The target is an archease domain-containing protein from Nitrososphaerota.

Target sequence: MRLSYRILDHATDAIVEVRAGSLDEAFTAAGRAVAEITLDTGSVKEIEEREITASGEDLHYLLFNWLEEVIYQIITGGFAISRISAKISGDKRTVRASTFGEPIDLERHGFHVEIKAPTFHEMEIDESDGVRLRFLLDL

Starting nanobody (VHH), numbered sequentially along the chain: DVQLQESGGGLVQAGGSLRLSCAASGSIDDFLSTGWWRQAPGKEREFVARIVYNEPPELADSVKGRFTISIDSAENTLALQMNRLKPEDTAVYYCFAYEHGKYWGQGTQVTVSS

Co-folded model of the target and the binder:
């Protein structure tokens, strides 16, 4: 599994790329990117376990809705995530995940940037040789 | 939704072994996570062991090397093998599962006498 992300010029977007052996691993890594872009996950203690569920009519909508739910749990839910474990349904229309972490402590976790939303712009999902994801996050 | 039932608790001398079992109403292989927590009198419930989907088993530091967690897919049960038991392991042991929400068993008492 390989995850990379970078902030684009003028800090308008972040681009995320994932290569993984399965959709489960790919969505896990995508959610991890959201958490790592938002705050310092290395300082997060795994005190509490929570769940995220998302659905979509196809994989593009599923990925979009998954990313929105991860952003929501952090920003609105006030939950700093250190670890994610995602499971995609057999029909590829639902993702369920355990998230591990604690309530956000801004001094300890070091808030980086608030992600406003994922986008469909230039979203790529390729399952022909393992799984490759590419997507943009609006900052 | 998911029903969990623990068994295998009891009284054992220090240094002895017990094996806890948790029967589940849903397919245990499909759970997001499942495991064991324990609560001693006057203390908060504490993590013992868990199996998270697609990850190796995880154990609390206090039980590493003594306890083993496993899933028996054929029997649809979660097990906790507890070896080299200490009086400090005395507690009610709870099975848990995450499957569209968090579910707990009723608990089983483990008492380790010195």
């Amino acid at each position: 599994m390989r995850l990379s992300y970078r902030i684009l010029d003028h800090a308008t977007d972040a681009i995320v790329e994932v290569r993984a052996g399965s959709l489960d691993e790919a969505f896990t890594a995508a959610g991890r990117a959201v958490a790592e872009i938002t705050l310092d996950t290395g300082s997060v203690k795994e005190i509490e376990e929570r769940e995220i569920t998302a659905s979509g009519e196809d994989l593009h909508y599923l990925l979009f809705n998954w990313l929105e739910e991860v952003i929501y749990q952090i920003i609105t839910g006030g939950f700093a995530i250190s670890r994610i474990s995602a499971k995609i349904s057999g029909d590829k229309r639902t993702v369920r995940a355990s998230t591990f972490g604690e309530p956000i402590d801004l001094e300890r976790h070091g808030f980086h940037v608030e992600i406003k939303a994922p986008t469909f712009h230039e979203m790529e999902i390729d399952e022909s040789d393992g799984v490759r994801l590419r997507f943009l996050l609006d900052l | 939704d998911v029903q969990l039932q623990e068994s295998g608790g009891g009284l054992v001398q220090a240094g002895g072994s017990l094996r806890l079992s948790c029967a589940a109403s849903g397919s245990i292989d499909d759970f997001l996570s499942t495991g064991w927590w324990r609560q001693a009198p006057g203390k908060e419930r504490e993590f013992v062991a868990r199996i998270v989907y697609n990850e190796p088993p995880e154990l609390a530091d206090s039980v590493k090397g003594r306890f083993t967690i496993s899933i028996d897919s054929a029997e649809n049960t979660l097990a906790l093998q507890m070896n080299r038991l200490k009086p400090e392991d005395t507690a009610v042991y709870y099975c848990f599962a995450y499957e569209h929400g968090k579910y707990w068993g009723q608990g089983t008492q483990v008492t380790v006498s010195s």

All structures and outcomes here are computational predictions, and none has been tested by experiment.

## Round 1: Three neighbours in CDR1

Phe31Pro + Leu32Phe + Ser33Tyr makes predicted binding weaker. Proline restricts the backbone and the two new aromatic residues add bulk, but neither design is placed reliably on the target, so contacts cannot explain the loss. The starting nanobody remains the template, the best design so far, on which the next mutations are made.

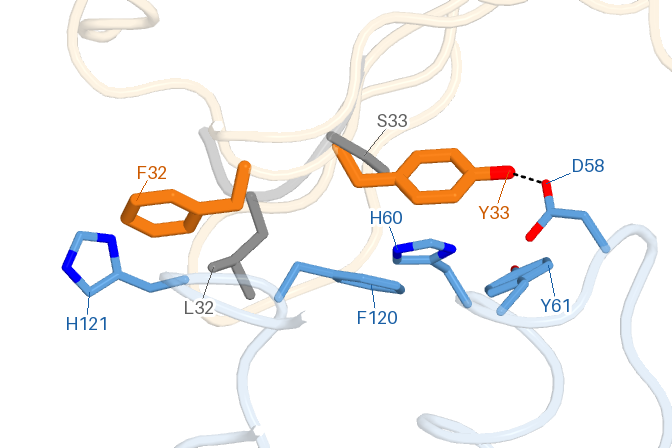
Leu32Phe and Ser33Tyr, with the old binder overlaid on the new pose, old side chains gray, new ones orange, and target Asp58, His60, Tyr61, Phe120 and His121 blue. These views use one predicted model apiece and draw its polar contacts as dashes; the text goes by what most predictions agree on, which may be fewer bonds.

## Round 2: Serine at position 52

Introducing Val52Ser into the binder decreases its predicted affinity for the target. A branched hydrophobic side chain in CDR2 becomes small and polar, but with both complexes uncertain, no particular contact can be blamed. Valine stays.

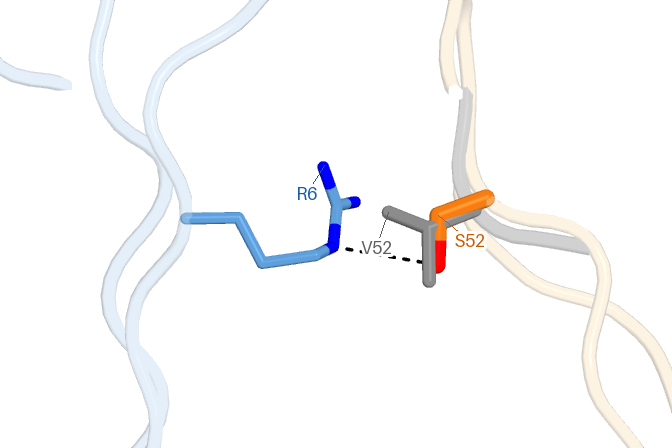
Val52Ser near target Arg6, with the old binder overlaid on the new pose.

## Round 3: The hydroxyl at position 53

The binder bearing Tyr53Phe is predicted to engage the target less tightly than the template does. This CDR2 mutation keeps the ring and removes its hydroxyl. Neither model is dependable enough to show why that matters, and tyrosine is retained.

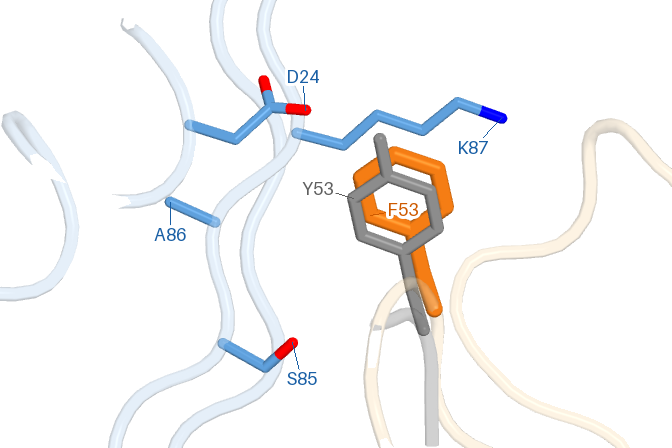
Tyr53Phe beside target Asp24, Ser85, Ala86 and Lys87.

## Round 4: The charge at position 55

The bottom line on Glu55Ser is poorer predicted binding. CDR2 gives up a negative charge and some reach, though the binder's placement is again too doubtful to identify a lost partner. The template is unchanged.

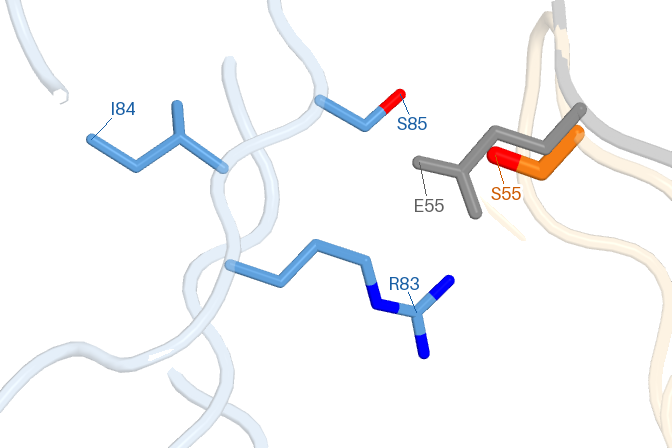
Glu55Ser beside target Arg83, Ile84 and Ser85.

## Round 5: Two rings and an acid

Val52Phe + Glu58Tyr + His100Glu weakens computed binding. CDR2 gains two aromatic rings and CDR3 an acid. There is no trustworthy complex to interpret and the three effects cannot be separated, so all we learn is that the combination is disfavored. It is dropped.

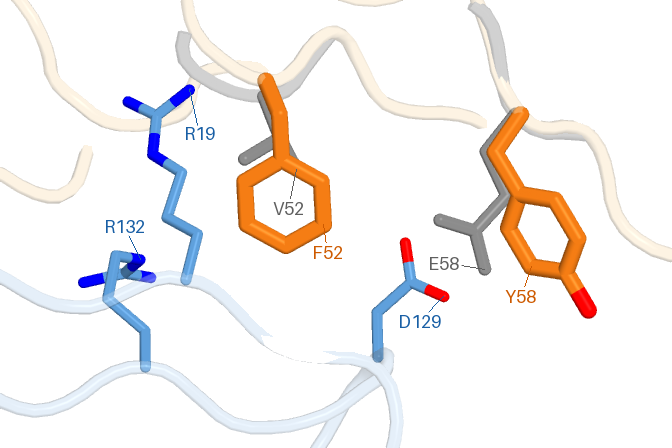
Val52Phe and Glu58Tyr near target Arg19, Asp129 and Arg132, with the old binder overlaid on the new pose.

## Round 6: Glycine at position 100

Introducing His100Gly increases the binder's predicted affinity. The model now settles on a defined complex, in which Gly100 of CDR3 makes a backbone hydrogen bond to Glu51 on a target strand. Glycine has no side chain and adopts backbone angles that other residues find costly, which may let the loop approach this strand. The variant becomes the template.

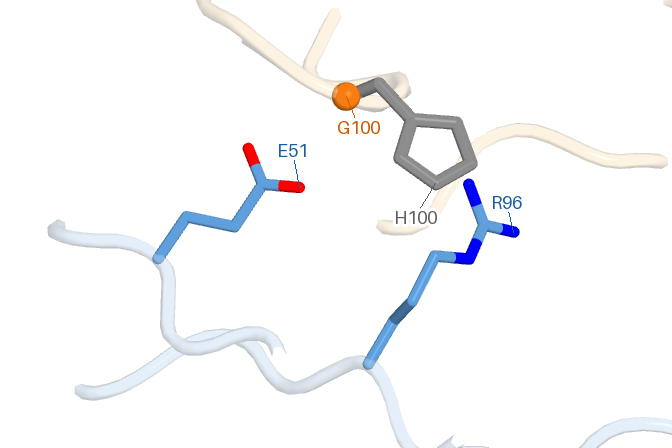
His100Gly beside target Glu51 and Arg96.

## Round 7: Threonine at position 53

The binder bearing Tyr53Thr is expected to engage the target far less tightly than the template does. The template's Tyr53 lies against target Asp24, Ala86 and Lys87, hydrogen-bonds to that aspartate, and makes a backbone hydrogen bond to target Ser85. With threonine, no reliable complex remains. It also has a hydroxyl, but probably lacks the reach and flat surface to replace the ring. Tyrosine stays.

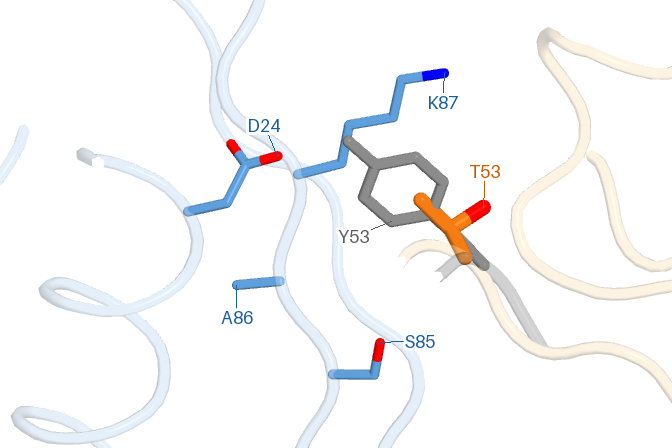
Tyr53Thr among target Asp24, Ser85, Ala86 and Lys87.

## Round 8: Positions 52, 98 and 99

The verdict on Val52Ile + Tyr98Lys + Glu99Ser is much poorer predicted binding. In the template, Val52 touches target Phe100, Tyr98 rests on target Glu49 and hydrogen-bonds to its backbone, and Glu99 forms a salt bridge with target Arg96. The variant cannot be placed with confidence and is discarded. Losing a ring and a charge pair from CDR3 is a plausible cause, although the larger isoleucine may contribute.

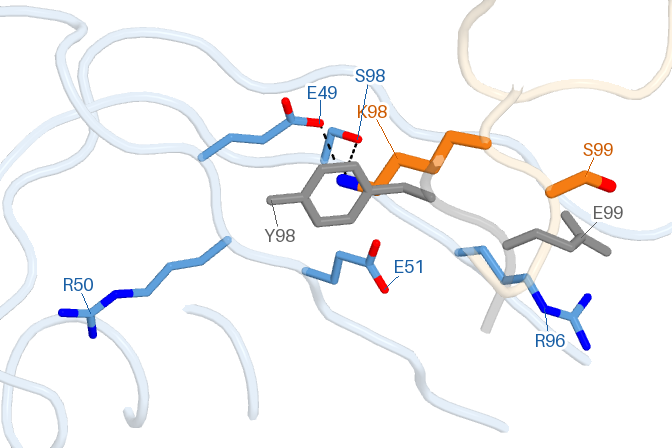
Tyr98Lys and Glu99Ser beside target Glu49, Arg50, Glu51, Arg96 and Ser98.

## Round 9: The hydroxyl at position 98

Tyr98Phe makes predicted binding stronger. The hydrogen bond to the backbone of target Glu49 disappears, but the ring now lies against target Arg50, Glu51 and Ser98 as well as Glu49. Removing the hydroxyl may free it to settle across these strands, where even charged residues offer nonpolar carbon atoms for packing. Phe98 joins Gly100 in the template.

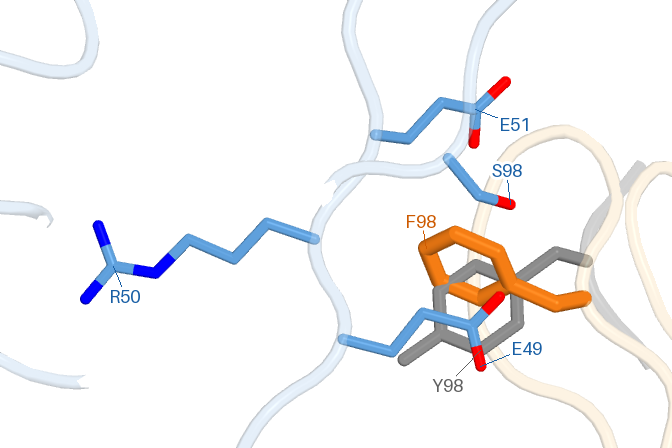
Tyr98Phe beside target Glu49, Arg50, Glu51 and Ser98.

## Round 10: Positions 50, 53 and 98

Introducing Arg50Ile + Tyr53Phe + Phe98Leu greatly increases predicted affinity, and all three mutations enter the template. The binder's Arg50 in CDR2 touches target Phe100 but also holds a positive charge close to target Arg83. Isoleucine keeps the contact with the ring and presumably relieves the repulsion.

Phe53 gives up the hydrogen bond to target Asp24, keeps its packing against Asp24 and Lys87 and its backbone bond to Ser85, and adds contact with target Ala86. Leu98 still meets target Glu49, Glu51 and Ser98, but no longer target Arg50. Elsewhere, binder Lys102 gains a hydrogen bond to the backbone of target Glu49, while binder Asp30 loses a backbone bond to target Lys87.

Charge relief is an attractive explanation, but no single mutation can take the credit. Recall that Tyr53Phe alone is unfavorable in the starting nanobody: either its effect depends on context, or its companions outweigh it.

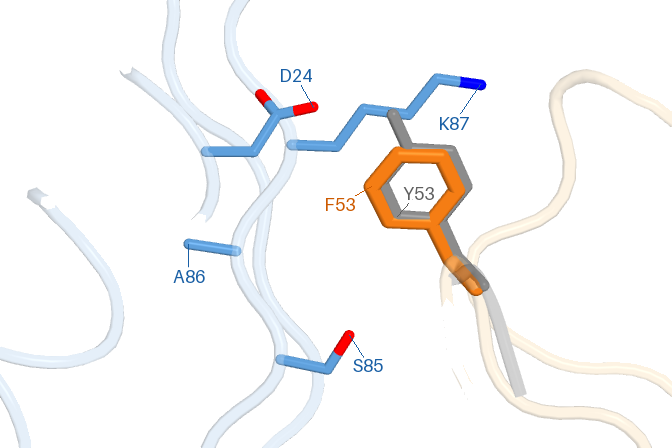
Tyr53Phe among target Asp24, Ser85, Ala86 and Lys87.

## Round 11: Phenylalanine at position 32

The binder bearing Leu32Phe is modelled as engaging the target far less tightly than the template does. Leu32 in CDR1 nestles against target Glu51, Arg96 and Ala97, whereas the variant has no well-defined placement. Both side chains are hydrophobic, so the larger, more rigid ring probably fits poorly. Leucine is kept.

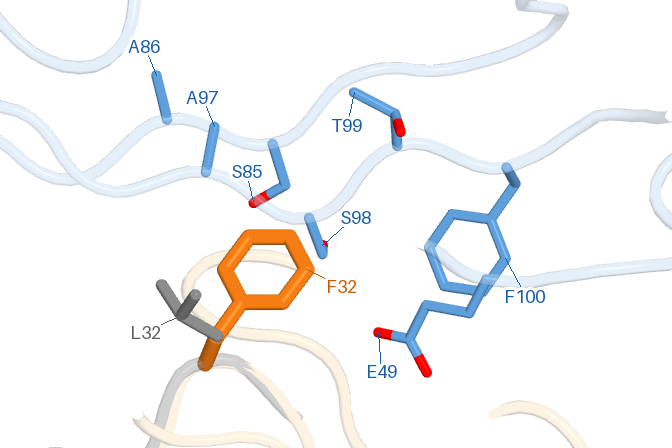
Leu32Phe overlaid on the template's pose, near target Glu49, Ala86, Ala97, Ser98 and Phe100.

## Round 12: Three exchanges in CDR2

The bottom line on Val52Ile + Phe53Tyr + Glu55Asp is much poorer computed binding. The template has Val52 against target Phe100, Phe53 against target Asp24, Ala86 and Lys87, and Glu55 in a salt bridge with target Arg83. The variant yields no convincing complex and is set aside. Each exchange preserves chemical class, which suggests that geometry matters here; aspartate, for example, may be too short to reach the arginine.

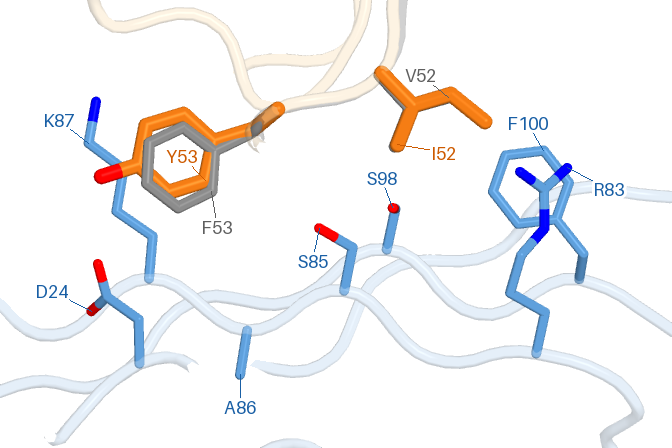
Val52Ile and Phe53Tyr overlaid on the template's pose, near target Asp24, Arg83, Lys87 and Phe100.

## Round 13: Aspartate at position 100

Gly100Asp makes predicted binding far weaker. The backbone hydrogen bond from binder Gly100 to target Glu51 gives way to an uncertain complex. Aspartate could repel that glutamate, but histidine also fares worse than glycine, so the broader inference is that this position needs glycine's small size or flexibility. Glycine stays.

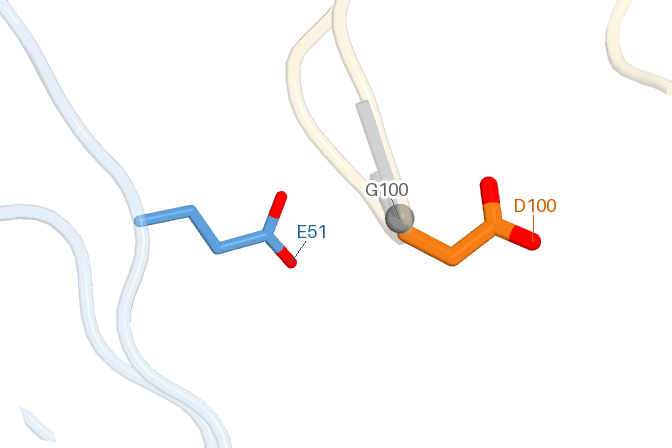
Gly100Asp overlaid on the template's pose, beside target Glu51.

## Round 14: One mutation in each loop

Introducing Asp29Asn + Phe53Met + Gly101Val sharply decreases predicted affinity. In the template, Asp29 and Gly101 make backbone hydrogen bonds to target Lys87 and Glu51, respectively, and the Phe53 ring covers target Asp24, Ala86 and Lys87. The variant has no reliable placement and is not kept. Losing the ring or crowding CDR3 with a branched valine could be responsible, but the effects are not separated.

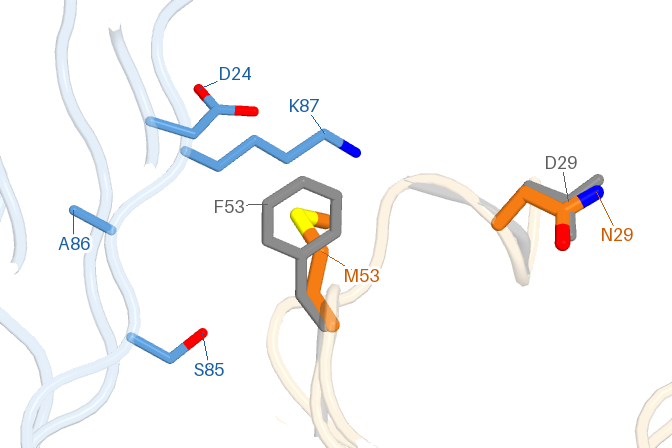
Phe53Met and Asp29Asn overlaid on the template's pose, near target Asp24, Ser85, Ala86 and Lys87.

## Round 15: Positions 53, 98 and 102

The binder bearing Phe53Trp + Leu98Tyr + Lys102Ser is predicted to hold the target far less tightly than the template does. Larger side chains replace Phe53, beside target Ala86, and Leu98, beside target Glu49, Glu51 and Ser98. The lysine that bonds to the Glu49 backbone is also removed. Crowding and the missing bond may both matter, but the new complex is too uncertain to tell. The template stands.

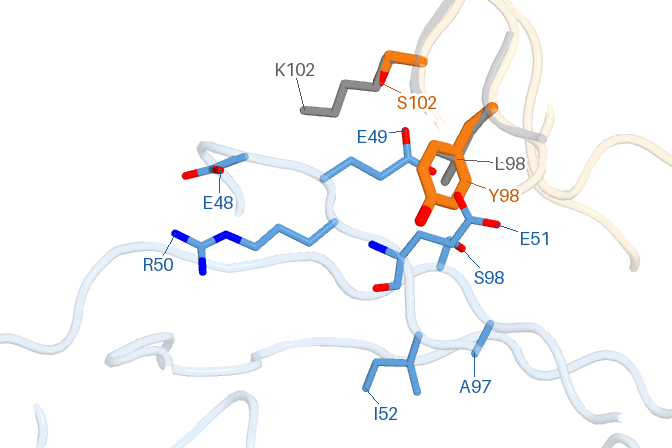
Leu98Tyr and Lys102Ser overlaid on the template's pose, near target Glu48, Glu49, Arg50, Glu51 and Ser98.

## Round 16: Arginine at position 101

The verdict on Gly101Arg is much poorer predicted binding. Binder Gly101 makes a backbone hydrogen bond to target Glu51. Arginine could in principle pair with that acid, yet no dependable complex emerges. Close backbone approach seems to matter more here than complementary charge, and glycine is retained.

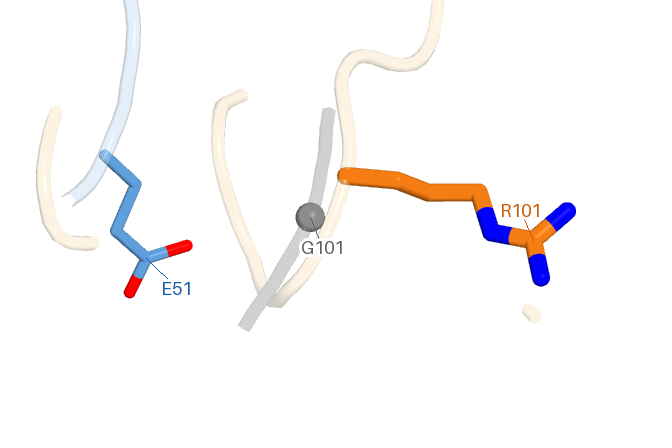
Gly101Arg beside target Glu51.

## Round 17: Positions 53, 55 and 100

Phe53Tyr + Glu55Asp + Gly100Asp makes modelled binding far weaker. The mutations alter the ring beside target Asp24, the salt-bridge partner of target Arg83 and a glycine bonded to target Glu51, leaving the binder's placement unresolved. Gly100Asp alone causes a large predicted loss, so this round says little about the other two. None is carried forward.

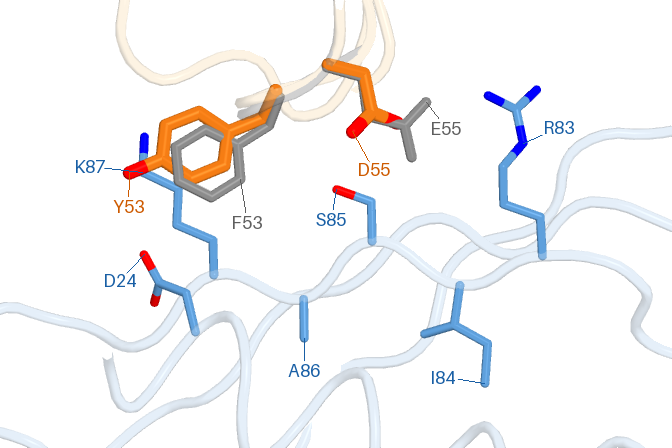
Phe53Tyr and Glu55Asp overlaid on the template's pose, near target Asp24, Arg83, Ser85 and Lys87.

## What this target wants from a binder

The best design comes from round 10 and differs from the start by Arg50Ile + Tyr53Phe + Tyr98Leu + His100Gly. Its predicted binding is far stronger, and its interface is modelled with confidence.

Final sequence: DVQLQESGGGLVQAGGSLRLSCAASGSIDDFLSTGWWRQAPGKEREFVAIIVFNEPPELADSVKGRFTISIDSAENTLALQMNRLKPEDTAVYYCFALEGGKYWGQGTQVTVSS

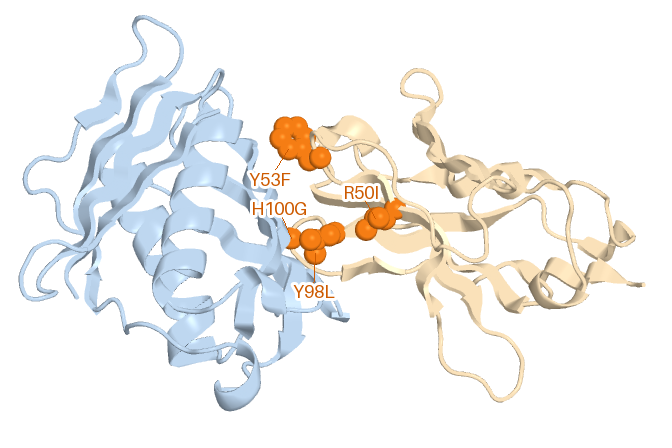
The whole final complex, with the target pale blue, the binder pale orange and the side chains that differ from the start as orange spheres.

The predictions favor closely fitted hydrophobic side chains on a site made mostly of strands. Binder Ile50 and Val52 meet target Phe100, Leu32 meets target Glu51, Arg96 and Ala97, and Leu98 meets target Glu49, Glu51 and Ser98. Position 53 appears to suit a single aromatic ring against target Asp24, Ala86 and Lys87.

They also favor glycine at binder positions 100 and 101, both making backbone bonds to target Glu51. Acids complement the target's basic residues: binder Asp30 pairs with Lys87, Glu55 and Glu58 with Arg83, and Glu99 with Arg96. Hydrogen bonds link binder Asp29 to target Lys87, and binder Ser33 and Lys102 to target Glu49, though most of these polar contacts are not probed individually.

The models argue against replacing either glycine, putting a bulky ring at position 32 or shrinking the side chain at 53. Less directly, they discourage a positive charge at position 50, next to target Arg83.